The binder covers a surface of leucine-rich repeat-containing protein 51, from Percomorphaceae, that is made of side-by-side strands, their neighbouring loops and the amino-terminal segment. It is a 63-residue minibinder.

Target sequence: MDIYGPPVDLSFRSLNQVSDTLAVKPRNRQRYTKTNSAGKYVSCSMILNNNNLKNLIGLQDILSHFLVQPLKLMWLDVSFNQLKNIDPFLSELFELRVLYLHGNAIERMTDVDSLRELQHLRTITLHGNDIESKKGYRRYVVSTLPQLKMLDFSAVTRDERVMADVWFHPKNQQKRKLYTKPNTNEIV

Starting binder: MKVIAEIPKDDMKEFKKLAKKYKMSYEVEKEDKYDVLLKITIPNPREAFERFHELGWPYTVLD

All structures and outcomes here are computed, with a model's rating of the interface standing in for experiment. Each trial mutates the incumbent, the best design so far, and is compared with it.

## Trial 1: position 6

What does Glu6Asp do in the binder's first strand?

Prediction: The mutation is tolerated, and the starting design stays. Glu6 hydrogen-bonds to the backbone of target Ile3, Tyr4 and Gly5. The shorter Asp keeps only the Gly5 bond and nears the like-charged target Asp2, but a new salt bridge with target Arg31 may compensate.

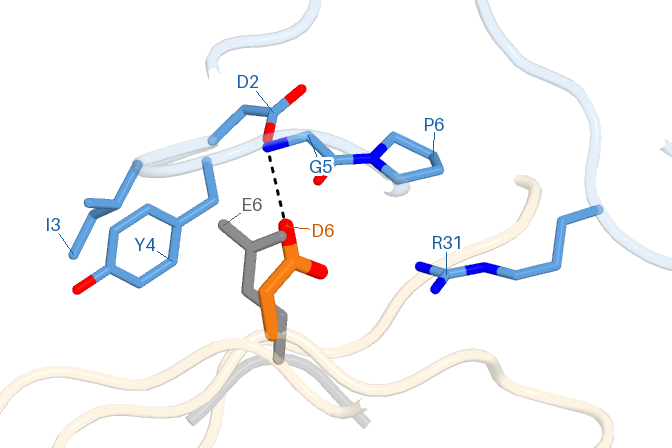
Glu6Asp near target Asp2, Gly5 and Arg31, with the old side chain gray, the new one orange and target residues blue. The close-ups each come from a single predicted structure, whose polar contacts are dashed; the discussion ignores those that don't recur across predictions.

## Trial 2: positions 37, 53 and 59

How does Leu37Met+His53Trp+Tyr59Arg fare?

Prediction: It is inferior by the score and is dropped. In the incumbent, Leu37 lies against target Met1 and Ile3, His53 against target Tyr100 and His102, and Tyr59 against target Tyr100 and Met150. The variant cannot be placed reliably, and no single mutation can be blamed.

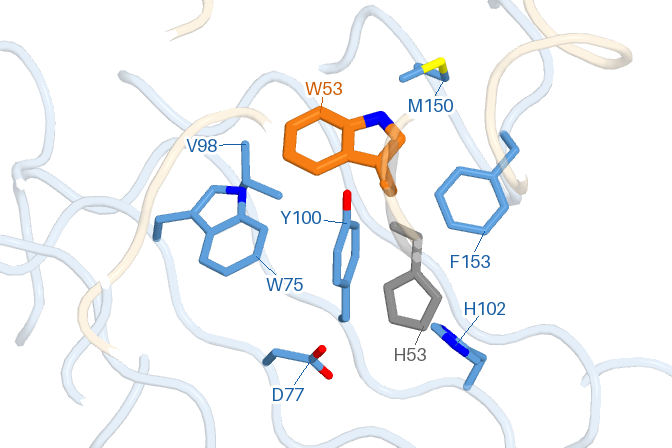
His53Trp, laid onto the earlier design's pose, near target Tyr100 and His102.

## Trial 3: position 34

Does Tyr34Arg, in a binder loop, make a difference?

Prediction: The score is essentially unchanged, so Tyr34 stays. Either side chain rests against target Tyr32, suggesting that this contact does not require a ring.

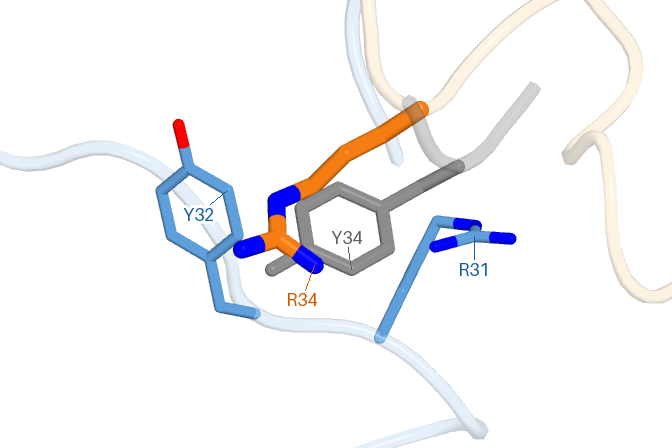
Tyr34Arg beside target Arg31 and Tyr32.

## Trial 4: position 6

What happens with Glu6Ala?

Prediction: Alanine is tolerated but not adopted. It makes no stable contact, giving up the glutamate's bonds to the target backbone, while binder Tyr59 and Val61 pick up target Val98 and Arg122 respectively. Those bonds appear dispensable in this design.

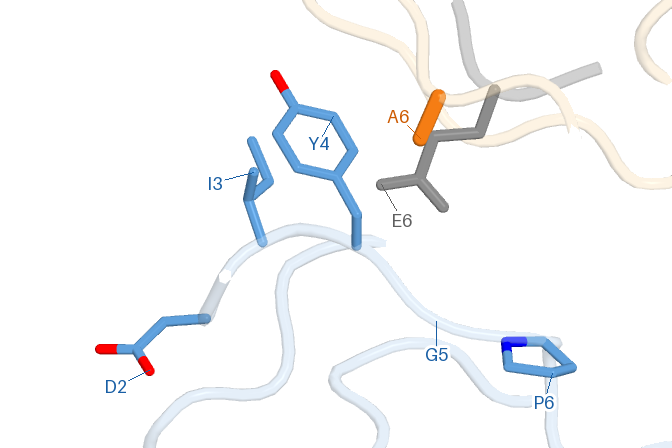
Glu6Ala beside target Ile3, Tyr4 and Gly5.

## Trial 5: positions 6, 53 and 56

What comes of Glu6Gln+His53Trp+Gly56Arg?

Prediction: The combination is far superior by the score and becomes the incumbent. Gln6 retains backbone bonds to target Tyr4 and Gly5. Trp53, in the binder's second helix, keeps the histidine's neighbours, target Tyr100 and His102, extends to Phe80 and Phe153, and hydrogen-bonds to Asp77.

In the following loop, Gly56 only grazes the target. Arg56 lies along target Ile47, hydrogen-bonds to Ser11 and Asn49 and forms a salt bridge with Asp77, despite the nearby positive Arg29. A broad ring among aromatics and a positive charge beside an acid plausibly suit this site, though the credit cannot be divided.

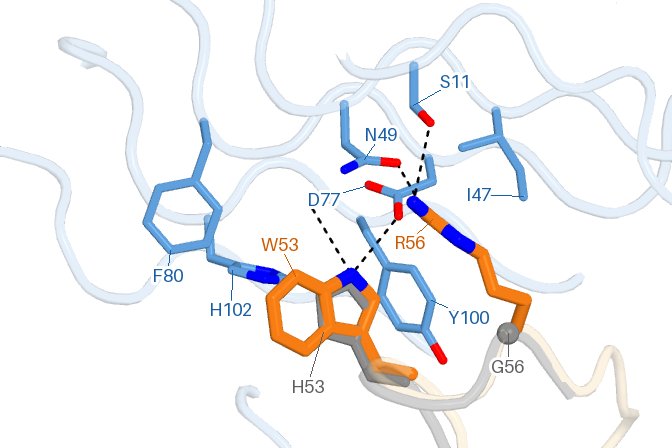
His53Trp and Gly56Arg with target Ile47, Asp77, Phe80, Tyr100 and His102.

## Trial 6: position 30

What is the effect of Lys30Ile in the binder's second strand?

Prediction: The mutation is advantageous and is carried forward. Lys30 touches target Met1, whereas Ile30 meets target Ile3, a natural partner for a branched hydrocarbon. Binder Gln6 and Asp32 also close on Ile3, and Asp32 gains a salt bridge with target Lys34. This probably outweighs Gln6 losing target Gly5.

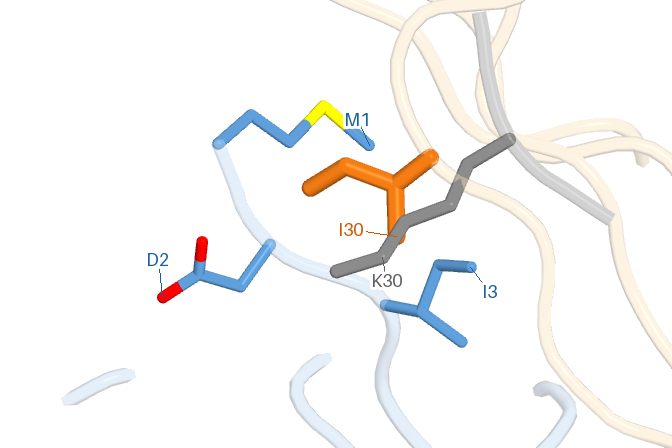
Lys30Ile beside target Met1, Asp2 and Ile3.

## Trial 7: positions 46, 53 and 59

Where does Arg46Lys+Trp53Leu+Tyr59Trp lead?

Prediction: This set is strongly damaging and is discarded. Lys46 scarcely reaches target Phe153, which Arg46 leans on. Leu53 lacks the tryptophan's contact with target Phe80 and its bond to Asp77. Trp59 still bonds to target Tyr100 but leaves Val98 and Met150. Any of these losses could contribute.

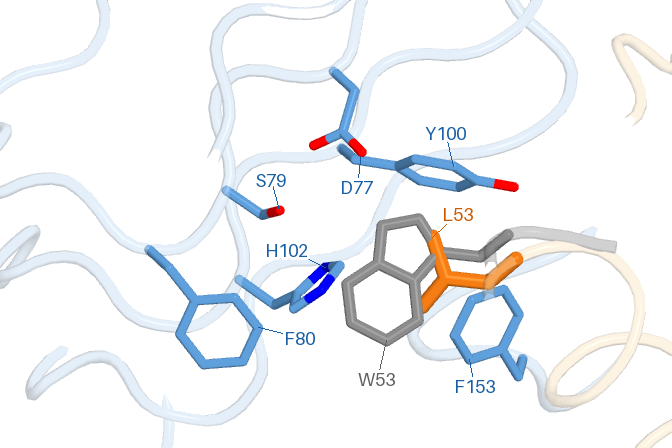
Trp53Leu among target Asp77, Phe80, Tyr100, His102 and Phe153.

## Trial 8: position 56

How does the design respond to Arg56Leu?

Prediction: It is far inferior by the score, so Arg56 stays. The model finds no dependable binding position. Leucine can supply neither the salt bridge to target Asp77 nor the hydrogen bond to Asn49, which suggests that nonpolar bulk beside target Ile47 is not enough.

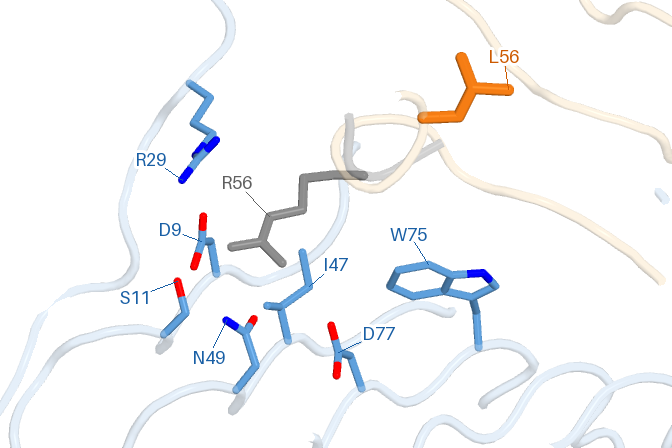
Arg56Leu, laid onto the earlier design's pose, near target Ile47, Asn49 and Asp77.

## Trial 9: positions 10, 30 and 50

What follows from Asp10Asn+Ile30Ala+Glu50His?

Prediction: Together they are very damaging, and none is kept. Position 10 goes from no stable contact to brushing target Gln30, and His50 rests on target Phe153 as Glu50 does. Ala30 loses target Ile3, as do binder Asp32 and Asp35. That loosening is a likely cause, though it is not isolated.

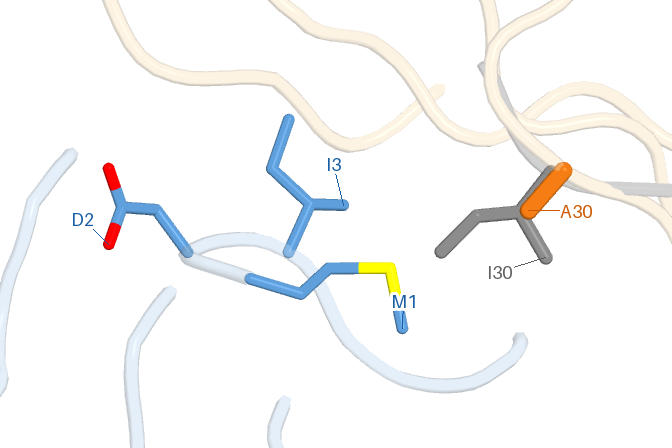
Ile30Ala beside target Met1, Asp2 and Ile3.

## Trial 10: position 60

What does Thr60Val do in the binder's last strand?

Prediction: Valine is inferior by the score, and threonine remains. Both touch target Arg97, so the direct contact does not explain the decline. Elsewhere, binder Tyr59 loses target Thr123, and binder Asp35 trades target Ile3 and Tyr32 for a salt bridge with Arg31, hinting at a shifted fit.

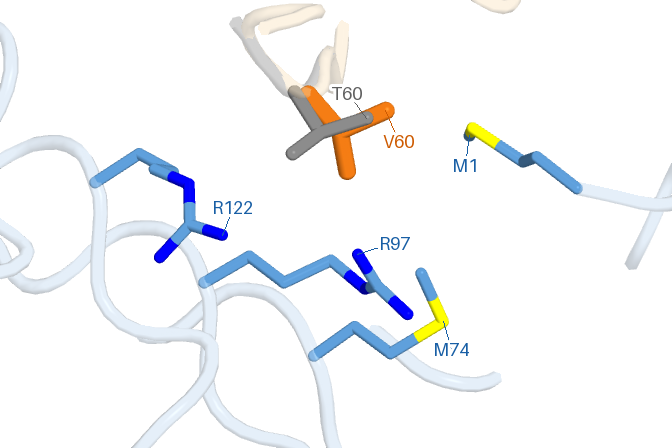
Thr60Val near target Arg97 and Arg122.

## Trial 11: positions 49, 53 and 61

How does Phe49Ile+Trp53Glu+Val61Leu compare?

Prediction: The variant is far inferior by the score and is set aside. Its placement is too uncertain to read contacts from. In the incumbent, Phe49 covers target Met150 and Phe153, and Val61 meets target Arg122 and Lys149. Glu53 would replace a ring with a negative charge beside target Asp77, a plausible but unproven culprit.

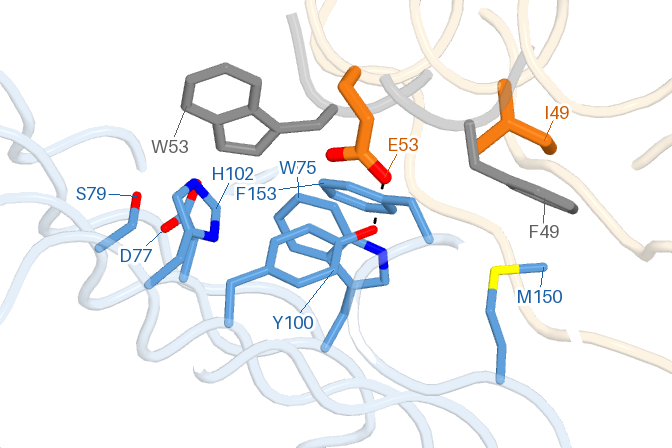
Trp53Glu and Phe49Ile with target Asp77, Tyr100, Met150 and Phe153.

## Trial 12: position 61

What results from Val61Ala, near the binder's end?

Prediction: The mutation is severely damaging, so Val61 stays. Alanine keeps target Lys149 but no longer reaches Arg122. Valine probably fills the space between the stems of these long side chains. The effect also spreads, as binder Asp32 loses its salt bridge and binder Pro58 leaves target Pro7.

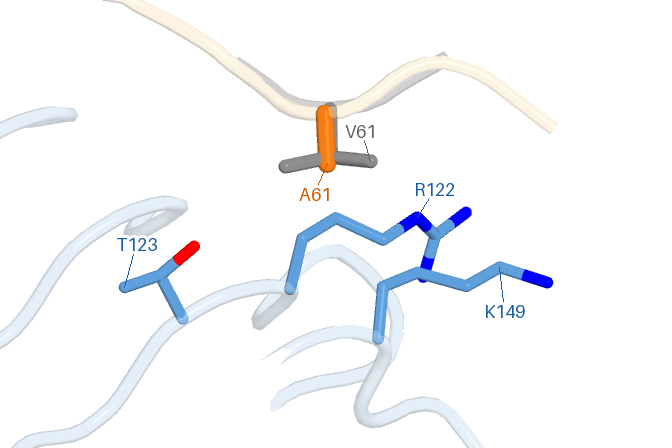
Val61Ala with target Arg122, Thr123 and Lys149.

## Trial 13: positions 49, 56 and 60

What is the outcome of Phe49Leu+Arg56Gly+Thr60Ile?

Prediction: The trio is highly damaging and goes no further. No trustworthy arrangement emerges, so the contacts of position 49 with target Met150 and position 60 with target Arg97 cannot be followed. Glycine necessarily removes the salt bridge to target Asp77, echoing trial 8, but the other mutations may share responsibility.

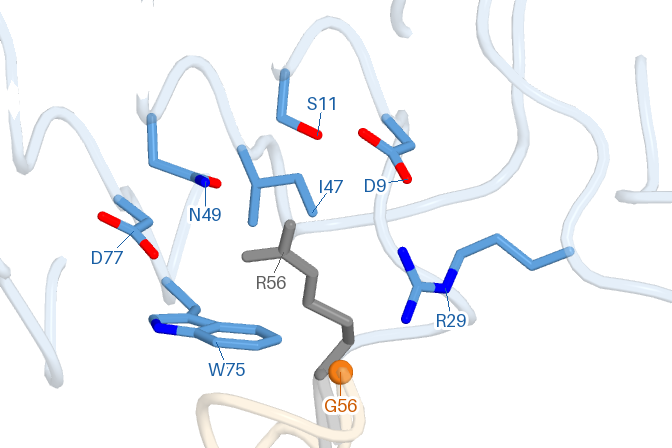
Arg56Gly near target Ile47, Asn49 and Asp77.

## Trial 14: position 49

What does Phe49Met bring to the binder's second helix?

Prediction: Methionine is superior by the score and joins the incumbent. It keeps target Met150 and gives up Phe153, while binder Arg46 also leaves Phe153 and binder Met1 leaves target Ala155. These losses do not explain the gain, although a flexible side chain might settle more easily than a rigid ring.

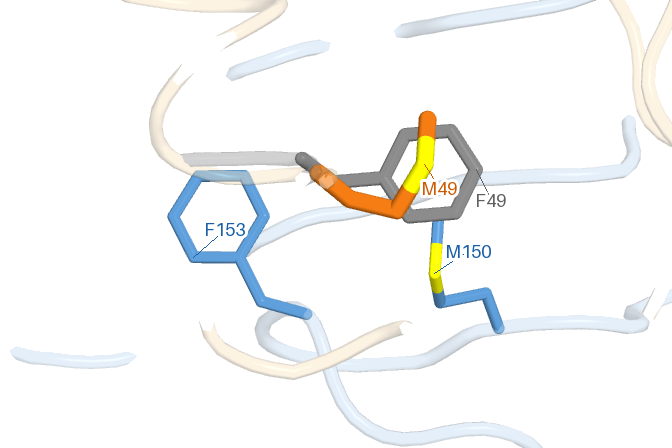
Phe49Met beside target Met150 and Phe153.

## Trial 15: position 32

How does Asp32Asn play out in the loop after the binder's second strand?

Prediction: The swap is damaging, and Asp32 is retained. The neutral amide loses the salt bridge to target Lys34 and merely skims target Met1. Binder residues 6, 30, 32 and 35 all part from target Ile3, so the charge may help hold this cluster in place.

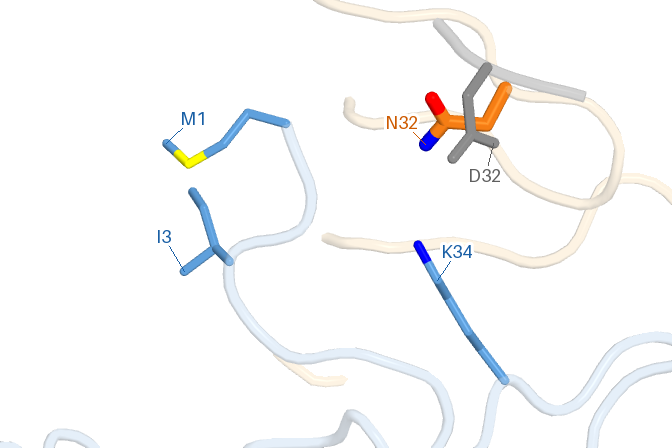
Asp32Asn with target Met1, Ile3 and Lys34.

## Trial 16: position 4

Does Ile4Val matter in the binder's first strand?

Prediction: It is neutral by the score, and Ile4 stays. Valine still touches target Met1, so the extra carbon seems to add little.

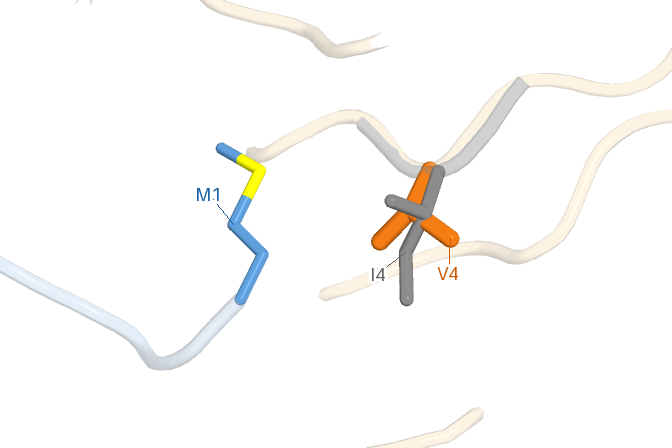
Ile4Val beside target Met1.

## Trial 17: position 6

What about Gln6Leu?

Prediction: Leucine is far inferior by the score and is not taken up. It lies against target Tyr4 and Gly5, losing the glutamine's backbone bond to Tyr4 and its contact with Ile3. Binder Ile30 and Asp32 lose Ile3 too. Since alanine is tolerated in the starting design, the trouble may be nonpolar bulk displacing the target's terminal segment more than a missing bond.

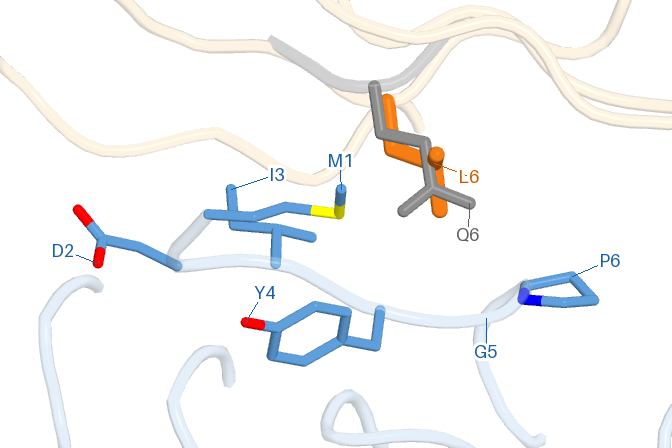
Gln6Leu along target Ile3, Tyr4 and Gly5.

## Trial 18: position 50

What does the charge reversal Glu50Arg do?

Prediction: It is tolerated without improvement, so Glu50 remains. Both residues lie against target Phe153, presumably through their carbon stems, and the sign of the charge seems unimportant.

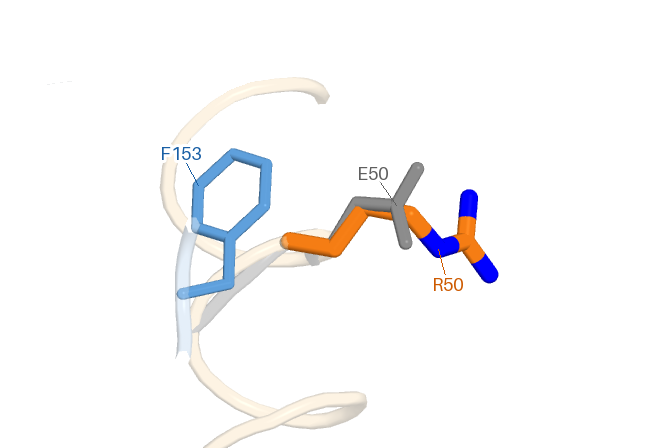
Glu50Arg beside target Phe153.

## What the predictions favor

The best design comes from trial 14 and carries Glu6Gln+Lys30Ile+Phe49Met+His53Trp+Gly56Arg. It is far superior to the start by the score, and its interface is modelled with confidence.

Final binder: MKVIAQIPKDDMKEFKKLAKKYKMSYEVEIEDKYDVLLKITIPNPREAMERFWELRWPYTVLD

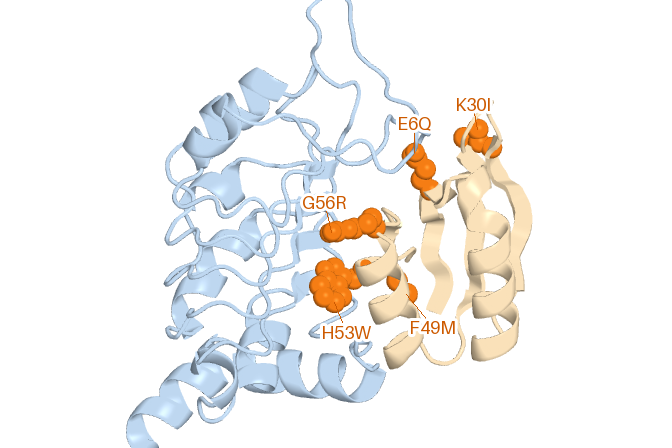
The final complex, with the target pale blue, the binder pale orange and side chains that differ from the start as orange spheres.

Around target Asp77, the predictions favor a long, positive, hydrogen-bonding side chain at binder position 56 and a large aromatic donor at 53, as Arg and Trp provide. Near target Met150 they prefer Met49 to Phe and retain Tyr59, with Thr60 against target Arg97 and Val61 between target Arg122 and Lys149. At the target's amino terminus, they favor hydrophobic Ile30 against Ile3, acidic Asp32 facing Lys34, and a polar residue such as Gln at binder position 6.

Binder positions 4, 34 and 50 accept the single substitutions tried. The changes to avoid, by these predictions, are leucine at 6 or 56, removing the charge at 32, valine at 60 and shrinking 61 to alanine.